The target was a MoaD/ThiS family protein from Paraperlucidibaca: MIIELCLFARYREAVGIERERIEVDVTSIADLRDTLLGRGDNWAVLADPKLCCARNQTLCSLESAIADGDEIAFFPQMTGG

The starting binder was a nanobody: EVQLVESGGGLVQAGGSLRLSCAASGSTIEDNDLRWYRQAPGKQRELVASILYPDTKLYVDSVKGRFTISRDNAENTLYLQMNSLKPEDTAVYYCWDYDYGNGDREYWGQGTQVTVSS

Structure prediction before any mutation:
């Protein structure tokens, strides 16, 4: 499937990419994150236990399913409370 | 000194509308991440909507299509337009600003009460 990957805040800074169209074979946002972690290097920032995600501009959980053409955003929680 | 001051809350009937404002001083919101949170009685504070720098807007599922987050950079003010309000939207609403240029940390407003009657 083809998706639009969006990274924000320190994830964007660490990877150097804000937006990327990628071809992947995954079923959930968690699987997508694990695939991206496999790229190594600065992509390790996505192992953050406080990582938040959205699908098509709607906040969601890592268990959420992904479909072809989806936009998936990762951003850090950034709140201390 | 960063200050965030919310206003625009009040009592409204179900199906009605309110616009919340968050006037910022000491922080230039154009360059920041901005959020609205809410906390209903007996519940944990939850994220409602976000502007991710530079200009990506996100919403929780329960408000998407009904609420619109926006900002006015000239007035240094964050807004939440709330339409089609429901009793479950009753909460204290807080604005949140992450100021990358001023200490690289979060700032909170004091909150404004929204009460939606059935």
């Amino acid at each position: 499937m083809i998706i639009e990957l969006c990274l924000f805040a320190r994830y964007r800074e660490a990877v150097g990419i804000e937006r990327e169209r990628i071809e992947v074979d995954v079923t959930s946002i968690a699987d997508l994150r694990d695939t991206l972690l496999g790229r190594g290097d600065n992509w390790a920032v996505l192992a953050d236990p406080k990582l938040c995600c959205a699908r098509n501009q709607t906040l969601c959980s890592l268990e959420s399913a992904i479909a072809d053409g989806d936009e998936i955003a990762f951003f850090p929680q950034m709140t201390g409370g | 000194e960063v200050q965030l001051v919310e206003s625009g809350g009040g009592l409204v009937q179900a199906g009605g509308s309110l616009r919340l404002s968050c006037a910022a001083s000491g922080s230039t919101i154009e360059d920041n991440d901005l959020r609205w949170y809410r906390q209903a009685p007996g519940k944990q504070r939850e994220l409602v909507a976000s502007i991710l720098y530079p200009d990506t807007k996100l919403y929780v599922d329960s408000v998407k299509g009904r609420f619109t987050i926006s900002r006015d950079n000239a007035e240094n003010t964050l807004y939440l337009q709330m339409n089609s309000l429901k009793p479950e939207d009753t909460a204290v609403y807080y604005c949140w600003d992450y100021d990358y240029g001023n200490g690289d940390r979060e700032y909170w407003g004091q909150g404004t009460q929204v009460t939606v009657s059935s």

The site comprised the target's F8, A9, R12 and E18, the stretch from A54 to L59, and the tail from F75 to G80. The binder's CDR2 faced F8, R12, F75 and the A54–L59 stretch, while CDR3 met the tail. Numbering is sequential along each chain and follows no antibody scheme.

All structures and effects described here were computed, and none was measured. Each design was built on the baseline, the best binder up to that point, and compared with it.

## Design 1: Y98→S and E106→D

In CDR3, Y98 lay against the target's M78, while E106 touched T79 and hydrogen-bonded to the G80 backbone. Predicted engagement of the target waned sharply. S98 made no stable contact, D106 traded its partners for M78, and the binder's Y100 lost M78. The shorter side chains probably covered the tail poorly.

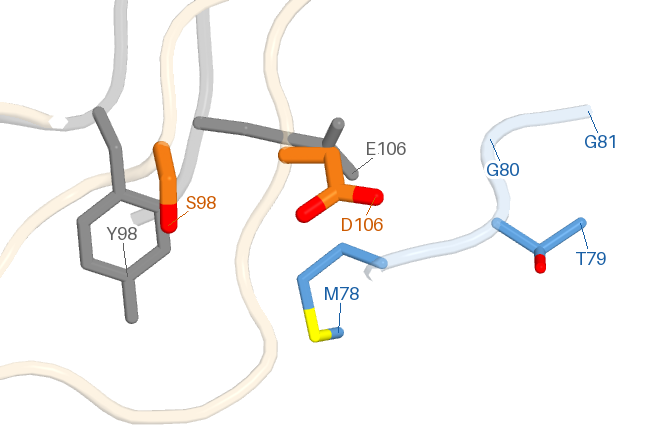
Y98→S and E106→D beside the target's M78, T79 and G80, with old side chains gray, new ones orange and target residues blue. Each close-up shows one of several predicted models, with close polar atoms joined by dashes; some don't hold up in repeat predictions, and the text doesn't count them.

## Design 2: L52→I and Y100→F

L52 in CDR2 rested on the target's F8 and F75, and Y100 in CDR3 on M78. Predicted affinity fell far below the baseline. No reliable pose emerged to show whether the altered branching or the missing hydroxyl mattered.

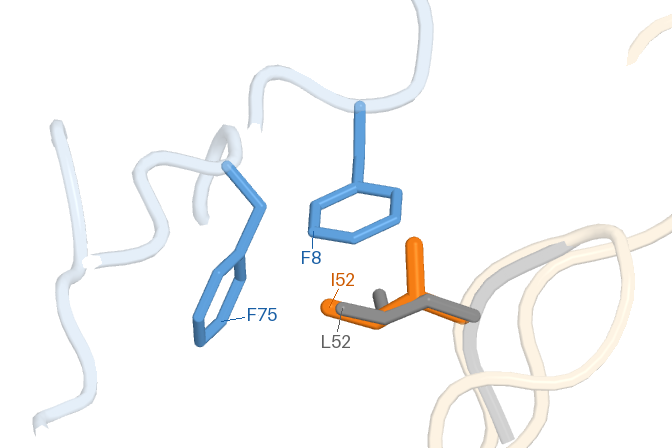
L52→I beside the target's F8 and F75.

## Design 3: Y53→V and Y100→K

Y53 in CDR2 hydrogen-bonded through its backbone to the target's R12, and Y100 touched M78. The changes rendered the binder much less potent in the prediction. The complex could not be modelled with confidence, leaving the cause open.

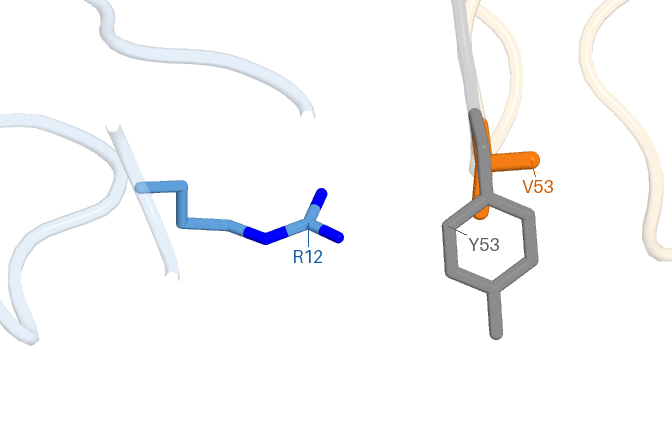
Y53→V beside the target's R12.

## Design 4: Y59→W

Y59 in CDR2 formed backbone-to-backbone hydrogen bonds with the target's Q57 and L59. Next to the baseline, the variant was predicted to bind better, and it became the new baseline. W59 kept those bonds and laid its larger ring against Q57, which may explain the gain. The binder's K57 also gained a backbone bond to Q57, although its V60 and K64 lost some packing.

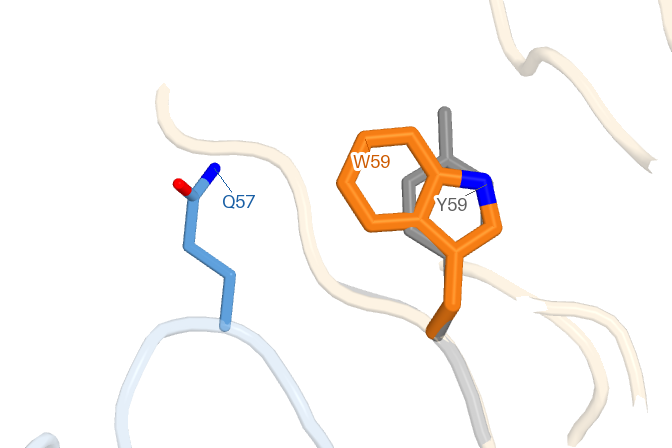
Y59→W beside the target's Q57.

## Design 5: K57→R and L58→V

In CDR2, K57 bonded through its backbone to the target's Q57, and L58 lay against A54, Q57 and F75. Modelled engagement intensified, and both changes were carried forward. R57 kept the bond, while V58 exchanged F75 for the target's L59. Valine favors an extended backbone and might have supported the neighboring backbone pairing, but neither change was tested alone.

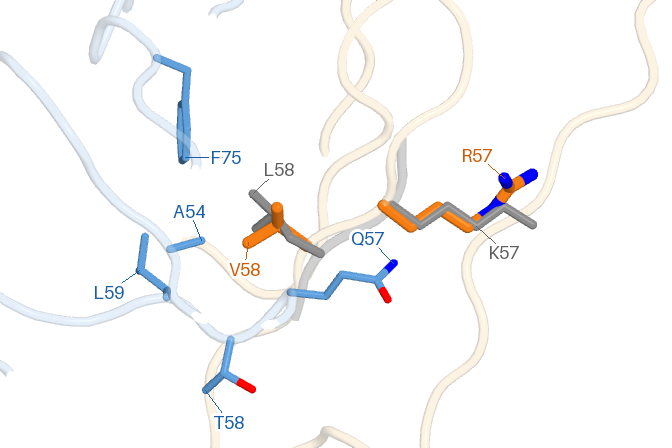
K57→R and L58→V beside the target's A54, Q57, L59 and F75.

## Design 6: T56→P and Y100→F

T56 in CDR2 touched the target's F8, and Y100 touched M78. Computed affinity dropped steeply, and no dependable pose was found. Proline could have distorted CDR2, but Y100→F had now appeared in both this design and design 2 and was also suspect.

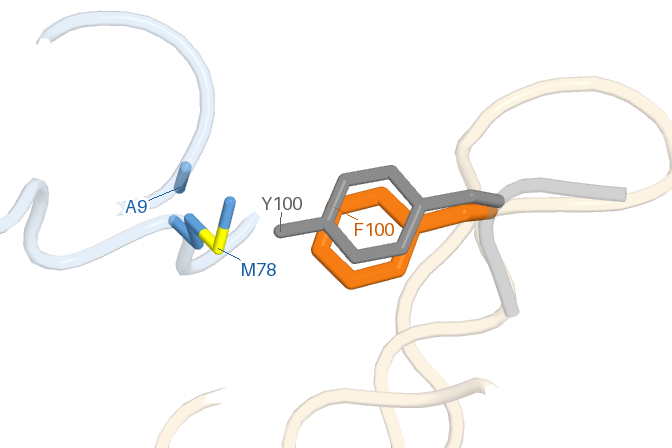
Y100→F beside the target's A9 and M78.

## Design 7: W59→Y

This change restored the original residue where W59 had packed against the target's Q57 and paired with the Q57 and L59 backbone. It left predicted potency about the same, and the baseline kept W59. Y59 preserved the pairing, though the ring contact and the binder's R57 bond to Q57 disappeared. Tryptophan's earlier advantage apparently depended on its neighbors.

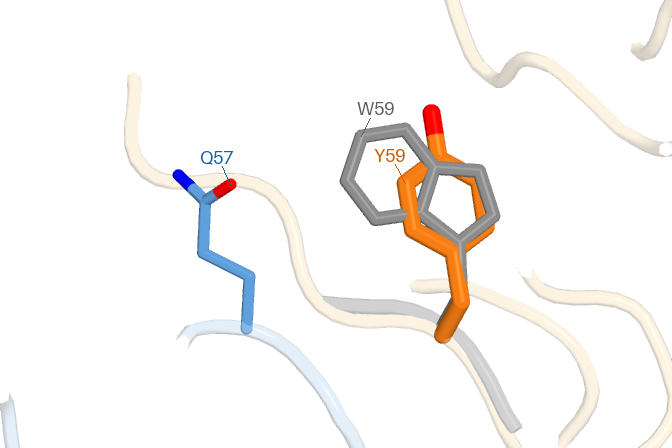
W59→Y beside the target's Q57.

## Design 8: D33→E and Y53→N

D33 in CDR1 only grazed the target's A9 and M78, and Y53 held R12 through its backbone. The variant was predicted to bind better than the baseline and replaced it. The longer E33 reached M78, and N53 added a side-chain hydrogen bond to R12, as suits an amide oxygen facing arginine. The binder's L47 and V58 also gained contact with F75. Either change, or both, could have supplied the benefit.

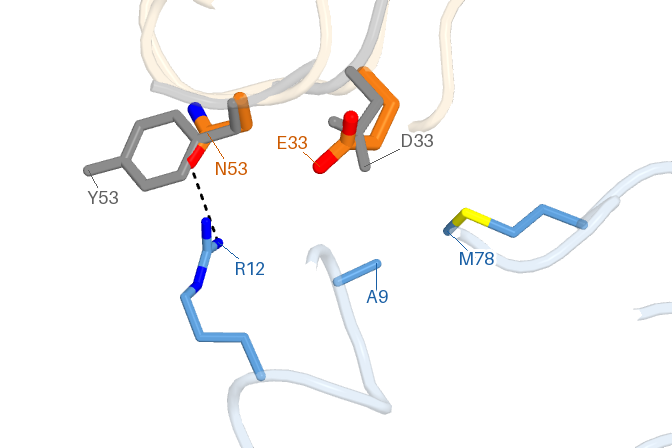
D33→E and Y53→N beside the target's A9, R12 and M78.

## Design 9: R57→Y and Y98→F

R57 made a backbone bond to the target's Q57, and Y98 lay against M78. Engagement weakened greatly in the model. F98 still touched M78, but Y57 scarcely met Q57, and the binder's N53 left R12 for E18. A loosened CDR2 was a plausible cause, although the lost hydroxyl at 98 could have contributed.

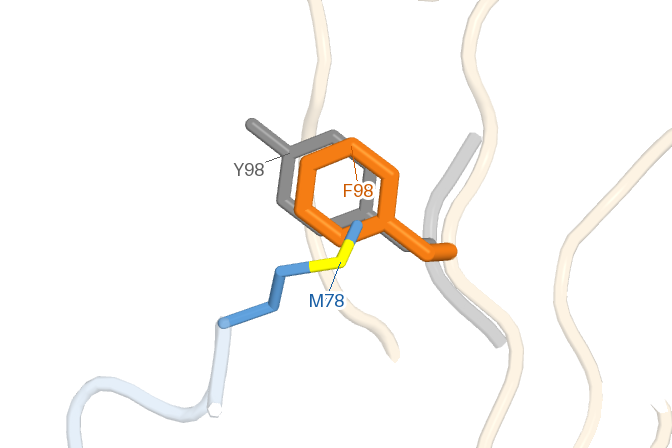
Y98→F beside the target's M78.

## Design 10: P54→V and T56→I

In CDR2, P54 brushed the target's R12 and E18, and T56 touched F8. Expected affinity decreased greatly. No trustworthy pose explained this, though removing proline's constraint and threonine's hydroxyl might have reshaped the loop.

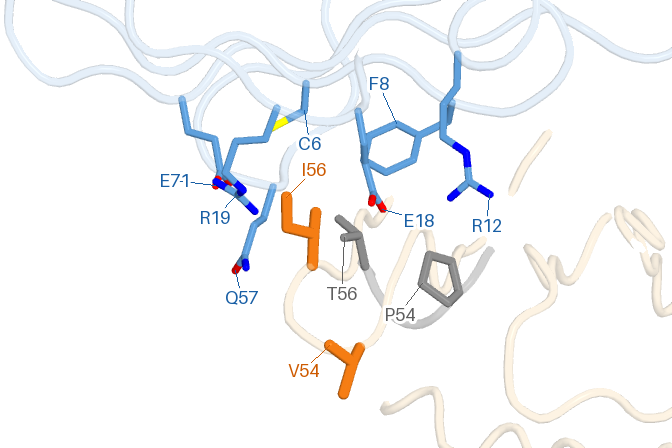
P54→V and T56→I near the target's F8, R12 and E18.

## Design 11: W96→Y and Y98→H

In CDR3, W96 covered the target's M78 and T79, and Y98 adjoined M78. The changes made the binder far less potent by prediction. Y96 hardly reached the tail, H98 merely grazed R10, and the binder's E33 and Y37 lost their tail contacts. The smaller rings seemed unable to hold this segment, and new contacts elsewhere did not compensate.

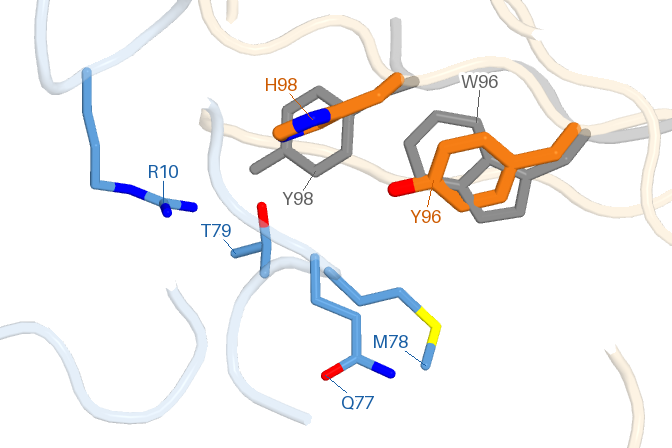
W96→Y and Y98→H beside the target's R10, M78 and T79.

## Design 12: Y98→L and Y100→W

Both CDR3 tyrosines lay against the target's M78. Next to the baseline, the variant was predicted to bind worse. W100 touched A9 as well as M78, but L98 made only marginal contact with M78, and the binder's N53 lost its side-chain bond to R12. Extra bulk at 100 apparently did not offset these losses.

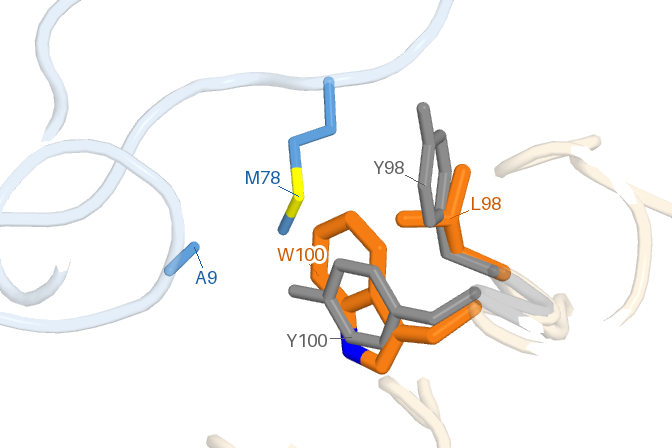
Y98→L and Y100→W beside the target's A9 and M78.

## Design 13: L52→Y

L52 sat against the target's F8 and F75. Predicted engagement waned severely. Y52 kept F8 and formed hydrogen bonds with R12 and E18, but lost F75. The pose shifted, and the binder's E33, R35 and Y37 lost contacts along the tail. Tyrosine was probably too long and polar for the space by the phenylalanines.

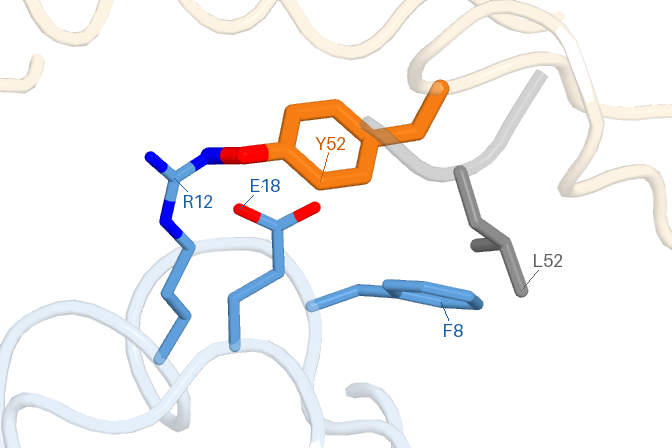
L52→Y beside the target's F8, R12 and E18, with the old binder laid onto the new pose.

## Design 14: R35→N and P54→Q

R35 in CDR1 hydrogen-bonded to the backbone of the target's P76 and Q77, while P54 lay at the edge of R12 and E18. Computed affinity was greatly reduced. Neither new residue made a lasting contact, and the binder moved. Asparagine likely lacked arginine's reach to the backbone carbonyls, though the change at 54 could also have mattered.

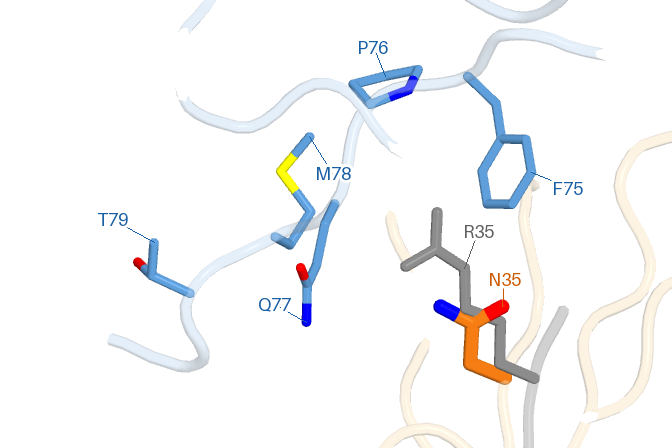
R35→N beside the target's P76, Q77 and M78.

## Design 15: V58→T and Y98→L

V58 nestled among the target's A54, Q57, L59 and F75, and Y98 touched M78. The changes left the binder with much lower predicted potency. T58 retained only A54 and L59. L98 still met M78, but the binder's E33 and Y100 no longer did. Threonine resembles valine in shape, so its hydroxyl may have been unwelcome on this largely nonpolar patch.

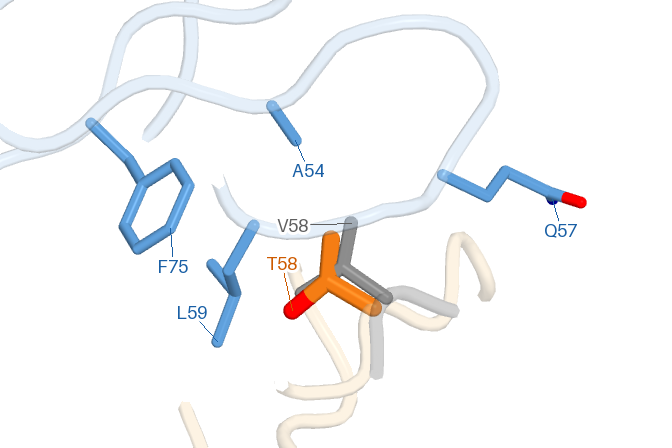
V58→T beside the target's A54, Q57, L59 and F75.

## Design 16: L52→N

L52 bridged the target's F8 and F75. The variant bound far worse than the baseline in the model. N52 kept only F8, the pose shifted, and the binder's R35 lost its bond to Q77. As with tyrosine, losing F75 accompanied a rearrangement, suggesting that leucine's nonpolar fit helped position the whole binder.

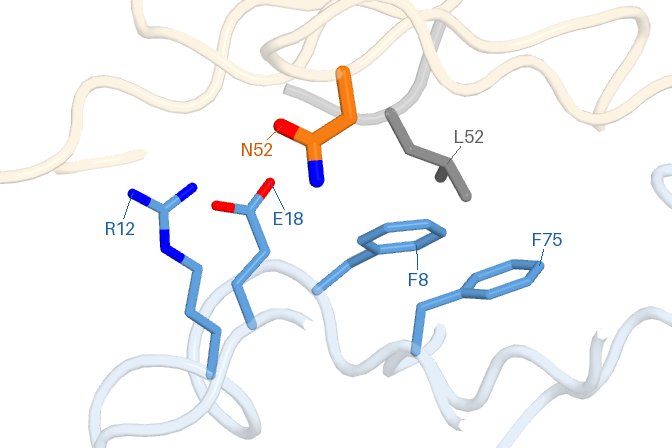
L52→N beside the target's F8, R12, E18 and F75.

## Design 17: R57→T and W59→Y

R57 bonded through its backbone to the target's Q57, while W59 packed on Q57 and paired with the Q57 and L59 backbone. Modelled engagement persisted essentially unchanged, and the baseline stood. The backbone bonds survived, and T57 added a side-chain bond to Q57. That may have balanced the loss of the tryptophan packing and of the binder's V58 contact with F75.

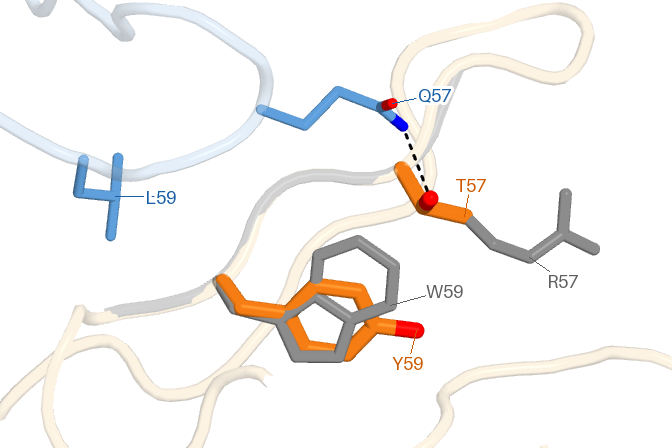
R57→T and W59→Y beside the target's Q57 and L59.

## Design 18: Y98→L

Y98, which lay against the target's M78, was here changed alone. Predicted affinity decreased. L98 still touched M78, so the contacts did not explain the loss, though a flat ring may suit methionine better. This change could by itself account for the decline in design 12, and the steeper fall in design 15 suggested an added cost from V58→T.

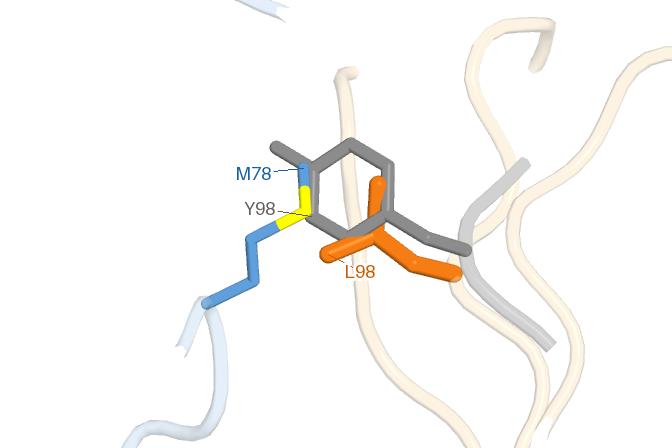
Y98→L beside the target's M78.

## Design 19: W59→I and W96→L

W59 packed on the target's Q57 and paired with the Q57 and L59 backbone, while W96 spanned M78 and T79. The changes rendered the binder far less potent in the calculation. I59 kept the pairing without the packing, and L96 touched only M78. The binder's Y37 also lost T79, and R35 lost Q77. Disruption along the tail seemed the likelier cause, although the changes were not separated.

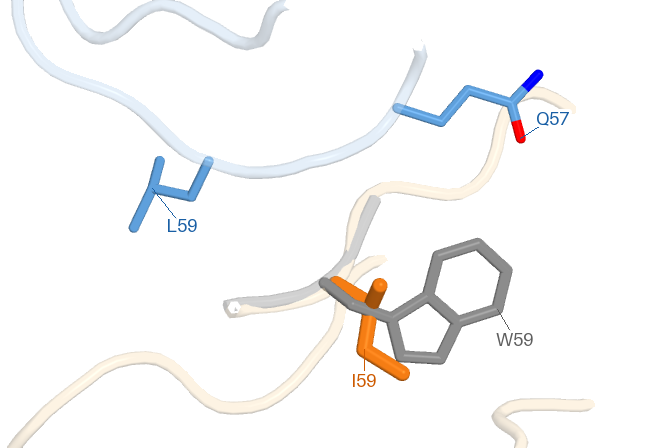
W59→I beside the target's Q57 and L59.

## The resulting binder

Design 8 was the best overall: EVQLVESGGGLVQAGGSLRLSCAASGSTIEDNELRWYRQAPGKQRELVASILNPDTRVWVDSVKGRFTISRDNAENTLYLQMNSLKPEDTAVYYCWDYDYGNGDREYWGQGTQVTVSS

It carried D33→E, Y53→N, K57→R, L58→V and Y59→W. Its interface was modelled with confidence, and it was predicted to bind far better than the starting nanobody.

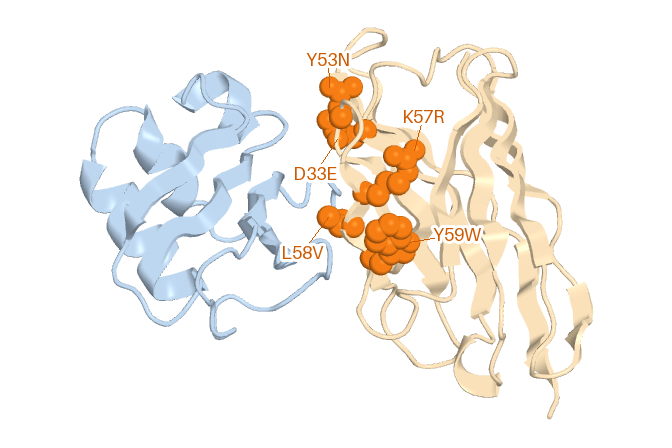
The final complex, with the target pale blue, the binder pale orange and side chains that differ from the start as orange spheres.

## What the target favored

The predictions favored compact nonpolar side chains on the target's F8, F75, A54 and L59, supplied by the binder's L52 and V58 with support from L47. Tyrosine or asparagine at 52 displaced the binder despite new hydrogen bonds, and a hydroxyl at 58 appeared costly.

Along the target's Q57–L59 stretch, backbone pairing seemed to matter more than the exact side chain. The binder accommodated tryptophan or tyrosine at 59 and arginine or threonine at 57, with framework residues D61 and K64 completing the contact. The target's R12 was met by a small polar partner, N53, whose benefit was never separated from that of E33.

For the target's tail, the predictions favored a long hydrogen-bond donor, R35, at the P76 and Q77 backbone, and the aromatic W96, Y98 and Y100 around M78. E33, Y37 and E106 extended that hold. They argued against shrinking the side chains at 35, 96 and 98 or replacing P54, T56 or Y100, although among these only Y98→L was tested alone.